# A nanobody against Spiroplasma holo-[acyl-carrier-protein] synthase

The target was holo-[acyl-carrier-protein] synthase from Spiroplasma.

Target sequence: MKNVGIDIIEINRMQLKPEFIKRYLSQEEWKEFQTLATEFSKKQFLASKWALKEAIYKALPSEHLVFDQINITENEYGQPTVKIKDYQISLSLSHNQTNVVAIAICH

Starting nanobody, numbered sequentially along its chain: EVQLVESGGGVVQPGGSLRLSCAASGFTLSLPPMYWYRQAAGIERELIASIGSSEFTFYVDSVKGRFTISRDNSENTMYLQMNSLRAEDTGLYYCAREGRIGNPNTINADYWGQGTLVTVSS

Modelled complex:
């Protein structure tokens, strides 16, 4: 299975310890994380970033990705985006109160 | 083959300083997160500092403000500058590397050096 990755993770399982978080958030994502007010919004943010990066990793199995160098941003439509080399990557994310699901497609 | 070799340990008086080195081979040091752990006699290894590929650092409270982690990519070497050393800093110091980050809630260091001994005594 190449060019597609998907991941799901439970929001409440996310640990808020900096020594865990700093392994997979970029510095820009860490700054945004620090602006969040509630434990739930923090855990949802972490789950979202993790699921997206896992999905990206699965979509690019021949790459040696380093998660804290992956910086996920949003376009003007609120859709997650990423730049990795010259790859064309489409990302999508969905969540409910308990889980986040992410998909990455490399074209 | 991945190898990590620590050096720079020794005997130092309380309040003194040491700089530990971790020379890496078999990989580019800047790519994975890198860690310093220490182990006092009869106790489990404890994480004390980390540096990420983006130069993002973390320190446990007991060393924050006294220890500084850094790296020199041209020498493929990570450092731990230890200032204001205390007797409780005595222990065997290891550098470590996490392989693939497969779990957001744990650190699974896959590669370890042999350790370098730091003794803080008067």
């Amino acid at each position: 299975m190449k060019n597609v990755g998907i991941d799901i993770i439970e929001i409440n399982r996310m640990q808020l310890k900096p020594e865990f978080i700093k392994r997979y958030l970029s510095q820009e994502e860490w700054k945004e994380f620090q602006t969040l007010a509630t434990e739930f919004s923090k855990k949802q943010f972490l789950a979202s970033k993790w699921a997206l990066k896992e999905a990206i990793y699965k979509a690019l199995p021949s790459e040696h990705l380093v998660f804290d160098q992956i910086n996920i941003t949003e376009n003007e439509y609120g859709q997650p985006t990423v730049k990795i080399k010259d790859y064309q990557i489409s990302l999508s994310l969905s969540h409910n109160q308990t889980n986040v699901v992410a998909i990455a497609i490399c074209h | 083959e991945v190898q990590l070799v620590e050096s720079g340990g020794g005997v130092v008086q309380p309040g003194g300083s040491l700089r530990l080195s971790c020379a890496a081979s078999g990989f580019t040091l800047s790519l994975p997160p890198m860690y310093w752990y220490r182990q006092a006699a009869g106790i489990e290894r404890e994480l004390i500092a980390s540096i990420g590929s983006s130069e993002f650092t973390f320190y446990v409270d007991s060393v924050k403000g006294r220890f500084t982690i850094s790296r020199d990519n041209s020498e493929n070497t990570m450092y731990l500058q230890m200032n204001s050393l205390r007797a409780e800093d005595t222990g065997l110091y290891y550098c470590a590397r996490e392989g693939r980050i497969g779990n957001p809630n744990t650190i699974n260091a896959d590669y370890w050096g042999q350790g370098t001994l730091v003794t803080v005594s008067s």

All structures and binding effects described here were computed rather than measured.

## CDR3 and CDR2 along the target's helices

Round 1 made the swap Glu98→Asp in the binder's CDR3, where the glutamate formed a salt bridge with target Arg23. Given this swap, the variant was expected to fall far short of the starting design in binding. It could not be placed reliably on the target. Aspartate kept the charge but was one methylene shorter, so reach probably mattered.

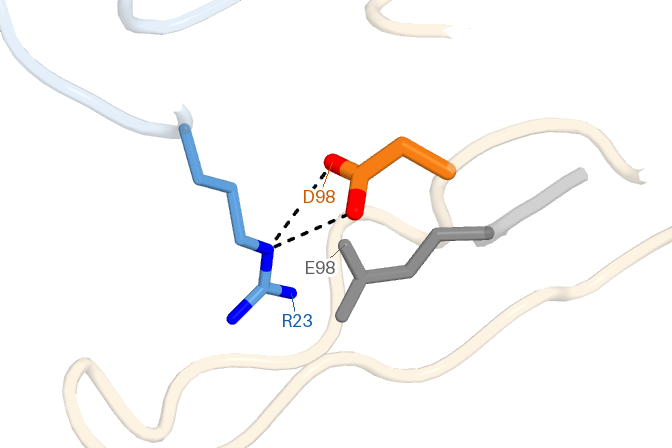
Glu98→Asp near target Arg23, with the old side chain in gray, the new one in orange and the target in blue. The close-ups each come from a single predicted structure, whose polar contacts are dashed; only those that persist from model to model count as bonds in the text.

Round 2 tried Ser54→Arg in CDR2, at a residue with a backbone hydrogen bond to target Gln27. Modelling indicated essentially unaltered binding. The arginine traded that bond for a salt bridge with target Glu28, perhaps an even exchange, and the starting sequence remained the working design.

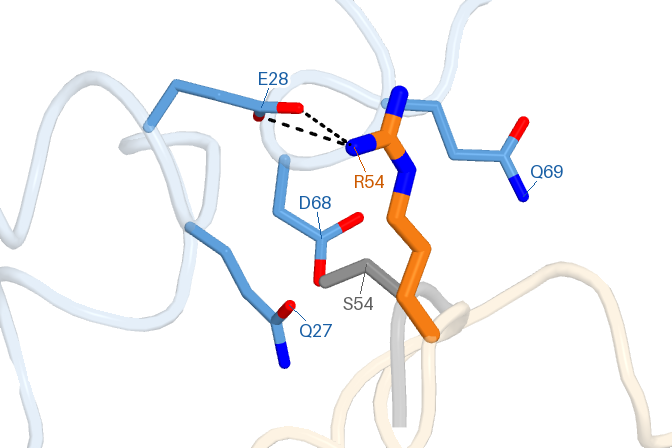
Ser54→Arg with target Gln27, Glu28, Asp68 and Gln69.

In round 3, Phe58→Tyr added a hydroxyl to a CDR2 ring resting against target Pro18 and Glu19. The predicted change in binding was negligible, and the swap was not kept. Tyrosine touched the same residues, suggesting that the ring did the work.

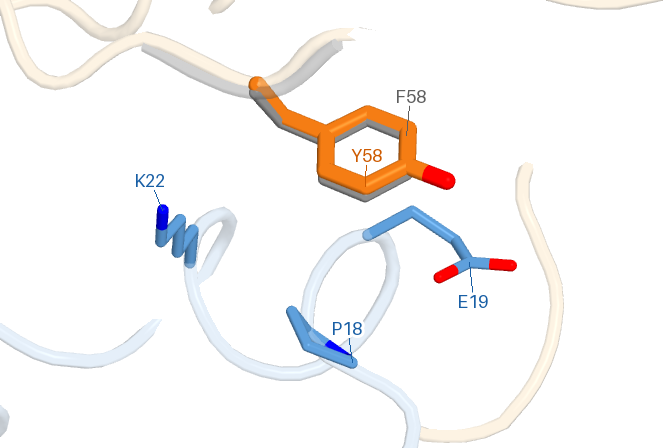
Phe58→Tyr with target Pro18, Glu19 and Lys22.

Round 4 introduced Pro104→Leu in CDR3. The proline nestled among target Met14, Tyr24 and Trp50 and made a backbone hydrogen bond to Arg23. For this variant, predicted affinity declined steeply, so proline stayed. No dependable binding geometry emerged; leucine may have been too bulky, or the loop may have needed proline's rigidity.

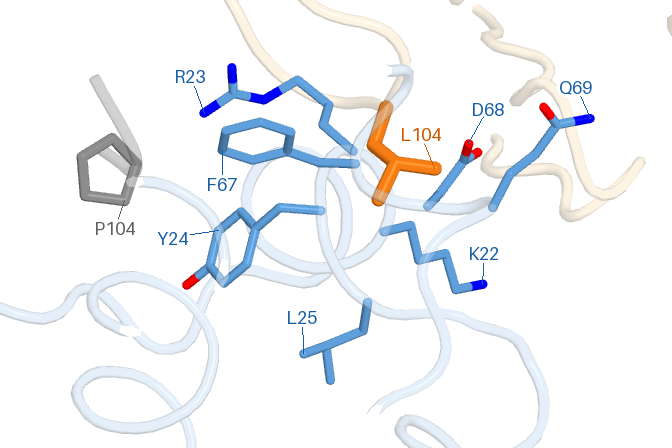
Pro104→Leu laid onto the earlier design's pose, with target residues including Arg23, Tyr24 and Phe67.

## CDR1 and CDR2 near target His64 and Trp30

Round 5 tested Pro32→Tyr at a CDR1 position that had no lasting contact with the target. The variant was expected to surpass the working design in binding, and it took that design's place. Tyr32 lay against target His64, while backbone hydrogen bonds appeared between binder Leu31 and His64 and between binder Ser53 and target Gln69. The ring probably supplied useful surface, and removing proline may also have let the loop settle closer.

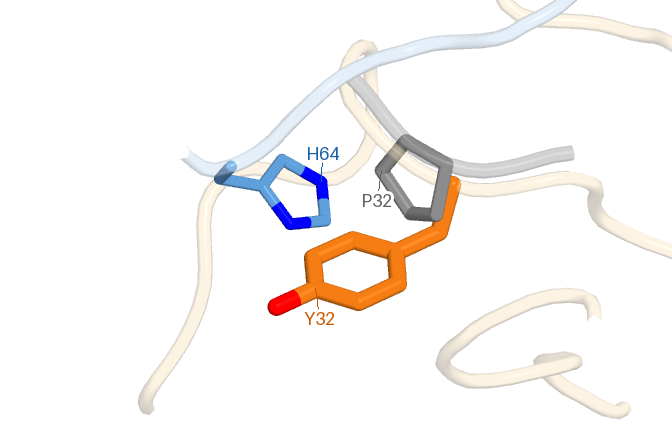
Pro32→Tyr beside target His64.

Round 6 made Phe56→Leu in CDR2, where the ring touched target Lys22, Gln27 and Trp30. The model indicated improved binding, and the swap was carried forward. Leucine kept the same partners, although binder Ser53 lost its contact with target Val66. The smaller side chain may have fitted more comfortably, but the contacts alone did not explain the gain.

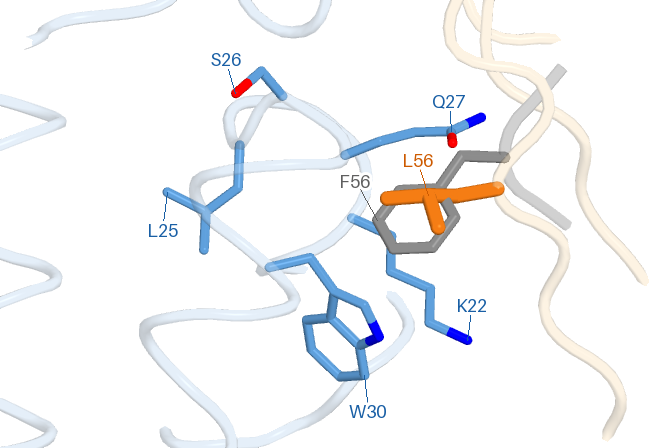
Phe56→Leu among target Lys22, Leu25, Ser26, Gln27 and Trp30.

## Around target Trp50, Gln15 and Phe20

Round 7 combined Gly102→Arg/Ala109→Ile in CDR3. The glycine only grazed target Trp50, and the alanine had no persistent target partner. The computed change in binding was an increase, and both swaps joined the working design. Arg102 still only grazed Trp50, Ile109 found no steady partner, and binder Ser53 lost a hydrogen bond to target Asp68. These contacts did not account for the result. An effect on loop shape was possible, but neither swap could be credited alone.

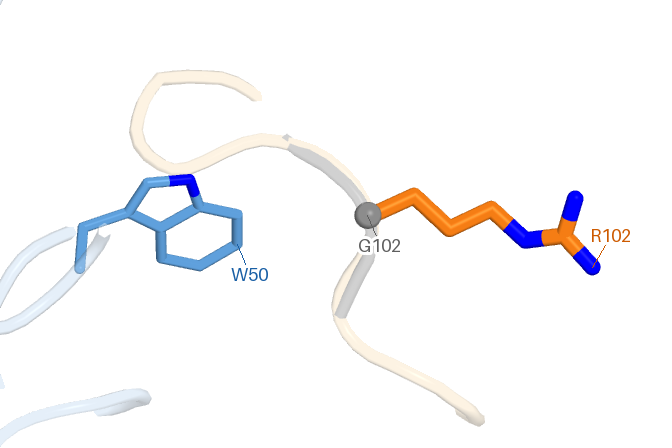
Gly102→Arg beside target Trp50.

Round 8 paired Pro104→Ser/Thr106→Arg. Both original CDR3 residues made backbone hydrogen bonds to target Arg23, and the proline also sat against Met14, Tyr24 and Trp50. Predicted affinity declined sharply for this variant, which was dropped. The binder shifted on the target: Arg106 kept its backbone bond, but Ser104 merely brushed Arg23, Tyr24 and Trp50. Losing proline's nonpolar fit was a plausible cause, consistent with round 4, though the swaps were not tested separately.

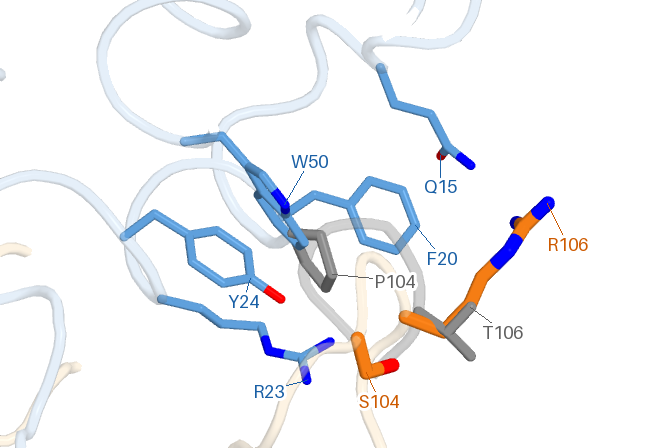
Pro104→Ser/Thr106→Arg, with the old binder laid onto the new pose, near target Gln15, Phe20, Arg23, Tyr24 and Trp50.

Round 9 tried Asn105→Phe in CDR3. The asparagine hydrogen-bonded to the backbone of target Arg13 and Gln15 and touched Gln15 and Phe20. With this swap, binding was expected to fall short of the working design, which was retained. Phenylalanine lay against target Ile9, Arg13 and Met14, and binder Leu31 lost its bond to target His64. The new packing apparently did not repay the loss of the amide's hydrogen bonds.

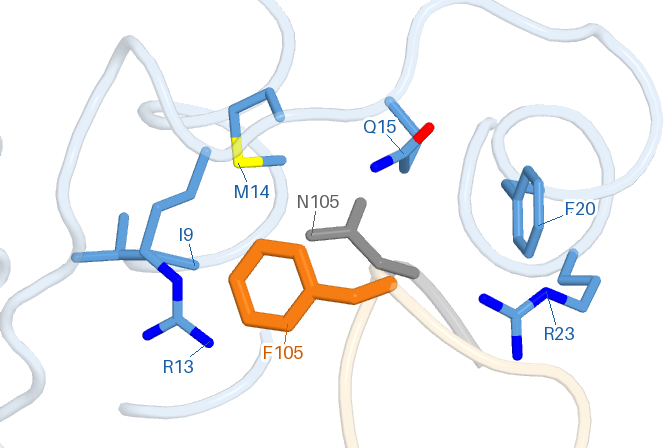
Asn105→Phe with target Ile9, Arg13, Met14, Gln15, Phe20 and Arg23.

Round 10 applied Phe58→Tyr to the current working design, in which the ring still met target Pro18 and Glu19. Modelled binding was about the same, and phenylalanine stayed. The contacts were unchanged, so the hydroxyl again seemed to add little.

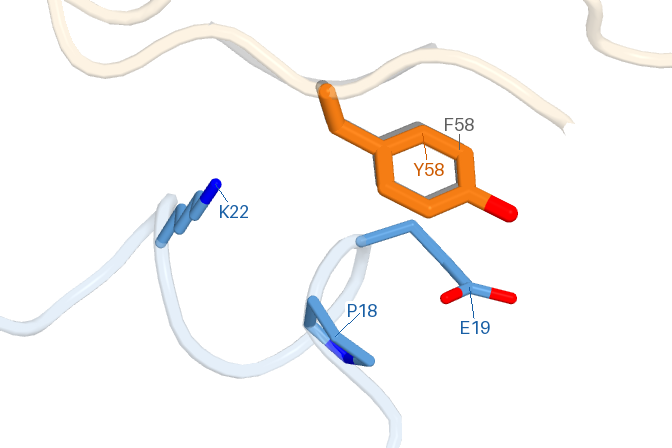
Phe58→Tyr beside target Pro18, Glu19 and Lys22.

In round 11, Ile107→Gln replaced a CDR3 side chain lying across target Glu19, Phe20 and Arg23. The predicted effect on binding was a large decrease, and the swap was discarded. Glutamine kept only the Phe20 contact, while binder Asn105 lost touch with that same ring. A flexible, polar side chain probably covered this patch less well than a branched hydrocarbon.

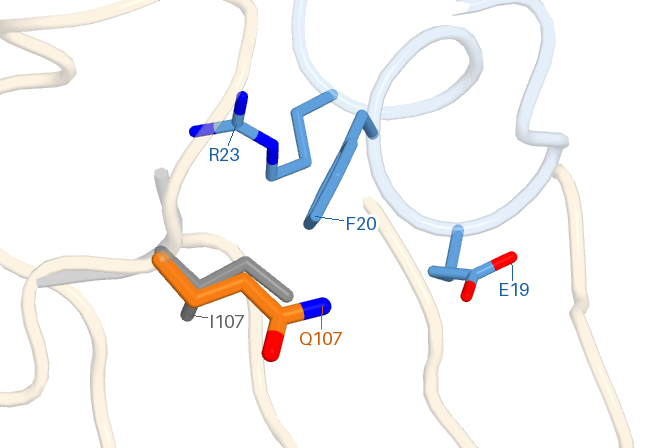
Ile107→Gln with target Glu19, Phe20 and Arg23.

Round 12 tested Asn105→Leu, replacing the amide bonded to the backbone of target Arg13 and Gln15. For this variant, computed affinity fell steeply, and asparagine was retained. Leucine touched target Arg13, Met14 and Gln15, and the bond from binder Leu31 to target His64 was again lost. Leucine is close to asparagine in size but, like phenylalanine, has no side-chain hydrogen-bonding group, which pointed to polarity as the need here.

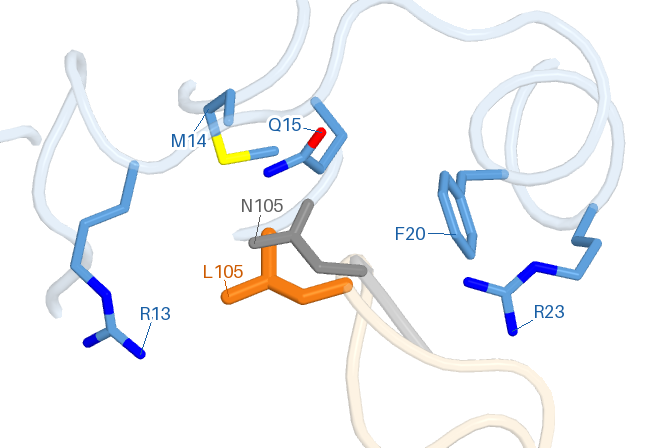
Asn105→Leu with target Arg13, Met14, Gln15, Phe20 and Arg23.

## The surroundings of target Arg23

Round 13 combined Tyr35→Lys/Asn103→Tyr. Tyr35 in CDR1 lightly touched target Arg23, to which Asn103 in CDR3 made a backbone hydrogen bond. The model indicated severely impaired binding, and neither swap was kept. Tyr103 preserved the backbone bond, but Lys35 put a positive charge near Arg23. Elsewhere, binder Ser53 regained a hydrogen bond to target Asp68, binder Glu98 pressed against Arg23, and framework Leu47 lost contact with target Glu19. Charge repulsion was a likely cause, although a contribution from Tyr103 could not be excluded.

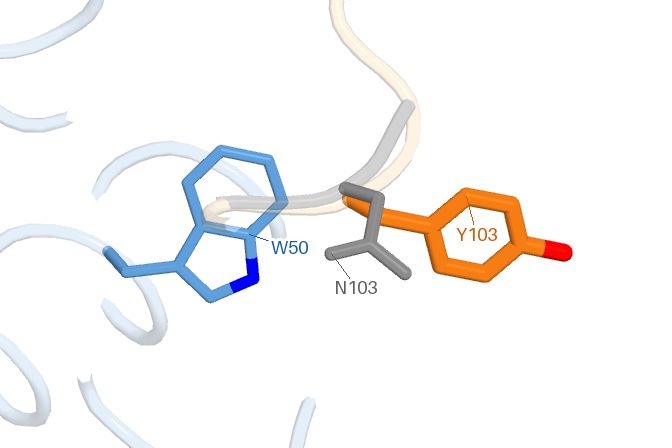
Asn103→Tyr beside target Trp50.

Round 14 made Glu98→Arg at the binder's salt bridge to target Arg23. Given this swap, the variant was expected to bind far more weakly than the working design, and it was set aside. The complex had no reliable arrangement. Reversing the charge presumably turned attraction into repulsion; together with round 1, this suggested that both charge and length mattered.

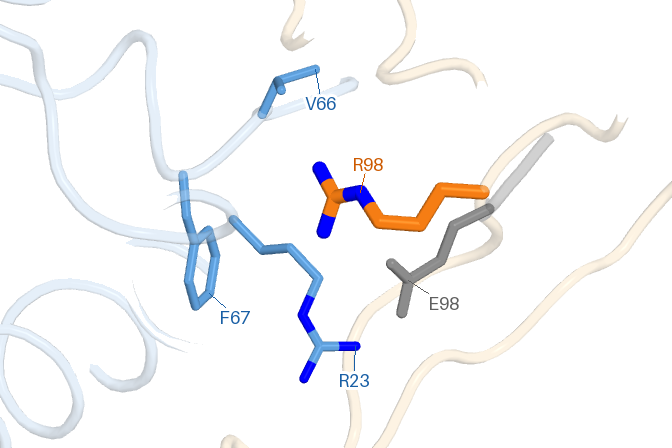
Glu98→Arg with target Arg23, Val66 and Phe67.

## Beside target Gln27 and His64

Round 15 tried Glu55→Gly in CDR2, where the glutamate made only glancing contact with target Gln27. No appreciable change in binding was predicted, and the working design stood. Glycine likewise skimmed Gln27, suggesting that the side chain contributed little. Binder Leu31 lost its bond to target His64 here too, so that loss alone probably did not explain rounds 9 and 12.

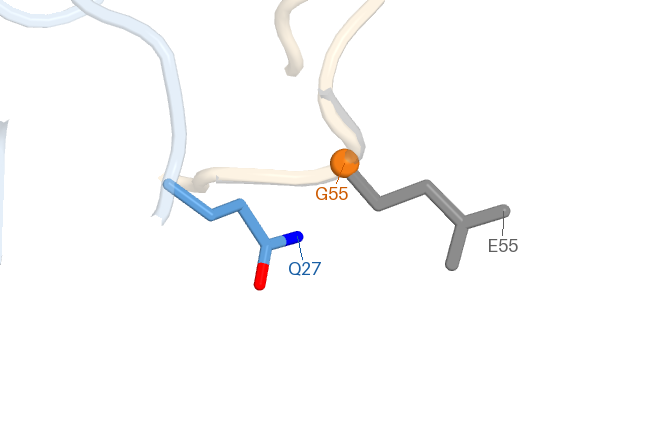
Glu55→Gly beside target Gln27.

Round 16 tested Leu31→Ile in CDR1, where leucine touched target Val66 and made the backbone bond to His64. Predicted affinity held roughly steady, and the swap was not adopted. Isoleucine kept the bond and leaned on His64 instead of Val66, apparently a comparable contact.

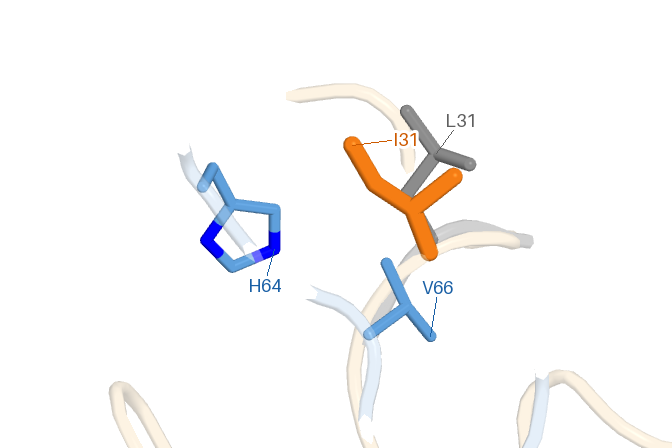
Leu31→Ile with target His64 and Val66.

## The whole interface

The best design of the series carried Pro32→Tyr/Phe56→Leu/Gly102→Arg/Ala109→Ile. It was predicted to bind far better than the starting nanobody, and its interface was modelled with confidence.

Best sequence: EVQLVESGGGVVQPGGSLRLSCAASGFTLSLYPMYWYRQAAGIERELIASIGSSELTFYVDSVKGRFTISRDNSENTMYLQMNSLRAEDTGLYYCAREGRIRNPNTINIDYWGQGTLVTVSS

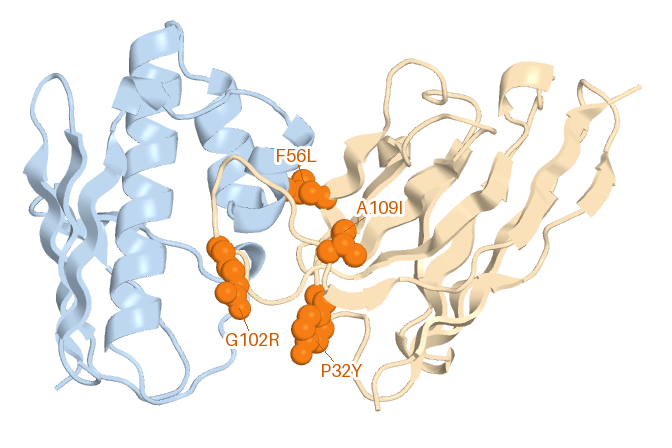
The whole final complex, with the target in pale blue, the binder in pale orange and the side chains that differ from the start as orange spheres.

The predictions favored a binder whose CDR3 gathered around target Arg23, with a salt bridge from Glu98 and backbone hydrogen bonds from positions 103, 104 and 106. They preferred proline at 104 against target Met14, Tyr24 and Trp50, a hydrogen-bonding amide at 105, and a branched hydrophobic side chain at 107 over target Phe20. Binder Arg100, paired with target Glu54, and Ile101, against target Arg23 and Trp50, also belonged to this interface but were never varied.

Beyond that core, the predictions favored tyrosine at binder position 32, leucine at 56, and Arg102 with Ile109 as a pair. Either phenylalanine or tyrosine served at 58, and positions 31, 54 and 55 tolerated the swaps tried. They argued against shortening or reversing the acid at 98, replacing Pro104, making 105 hydrophobic or 107 polar and, more tentatively, bringing a positive charge beside target Arg23.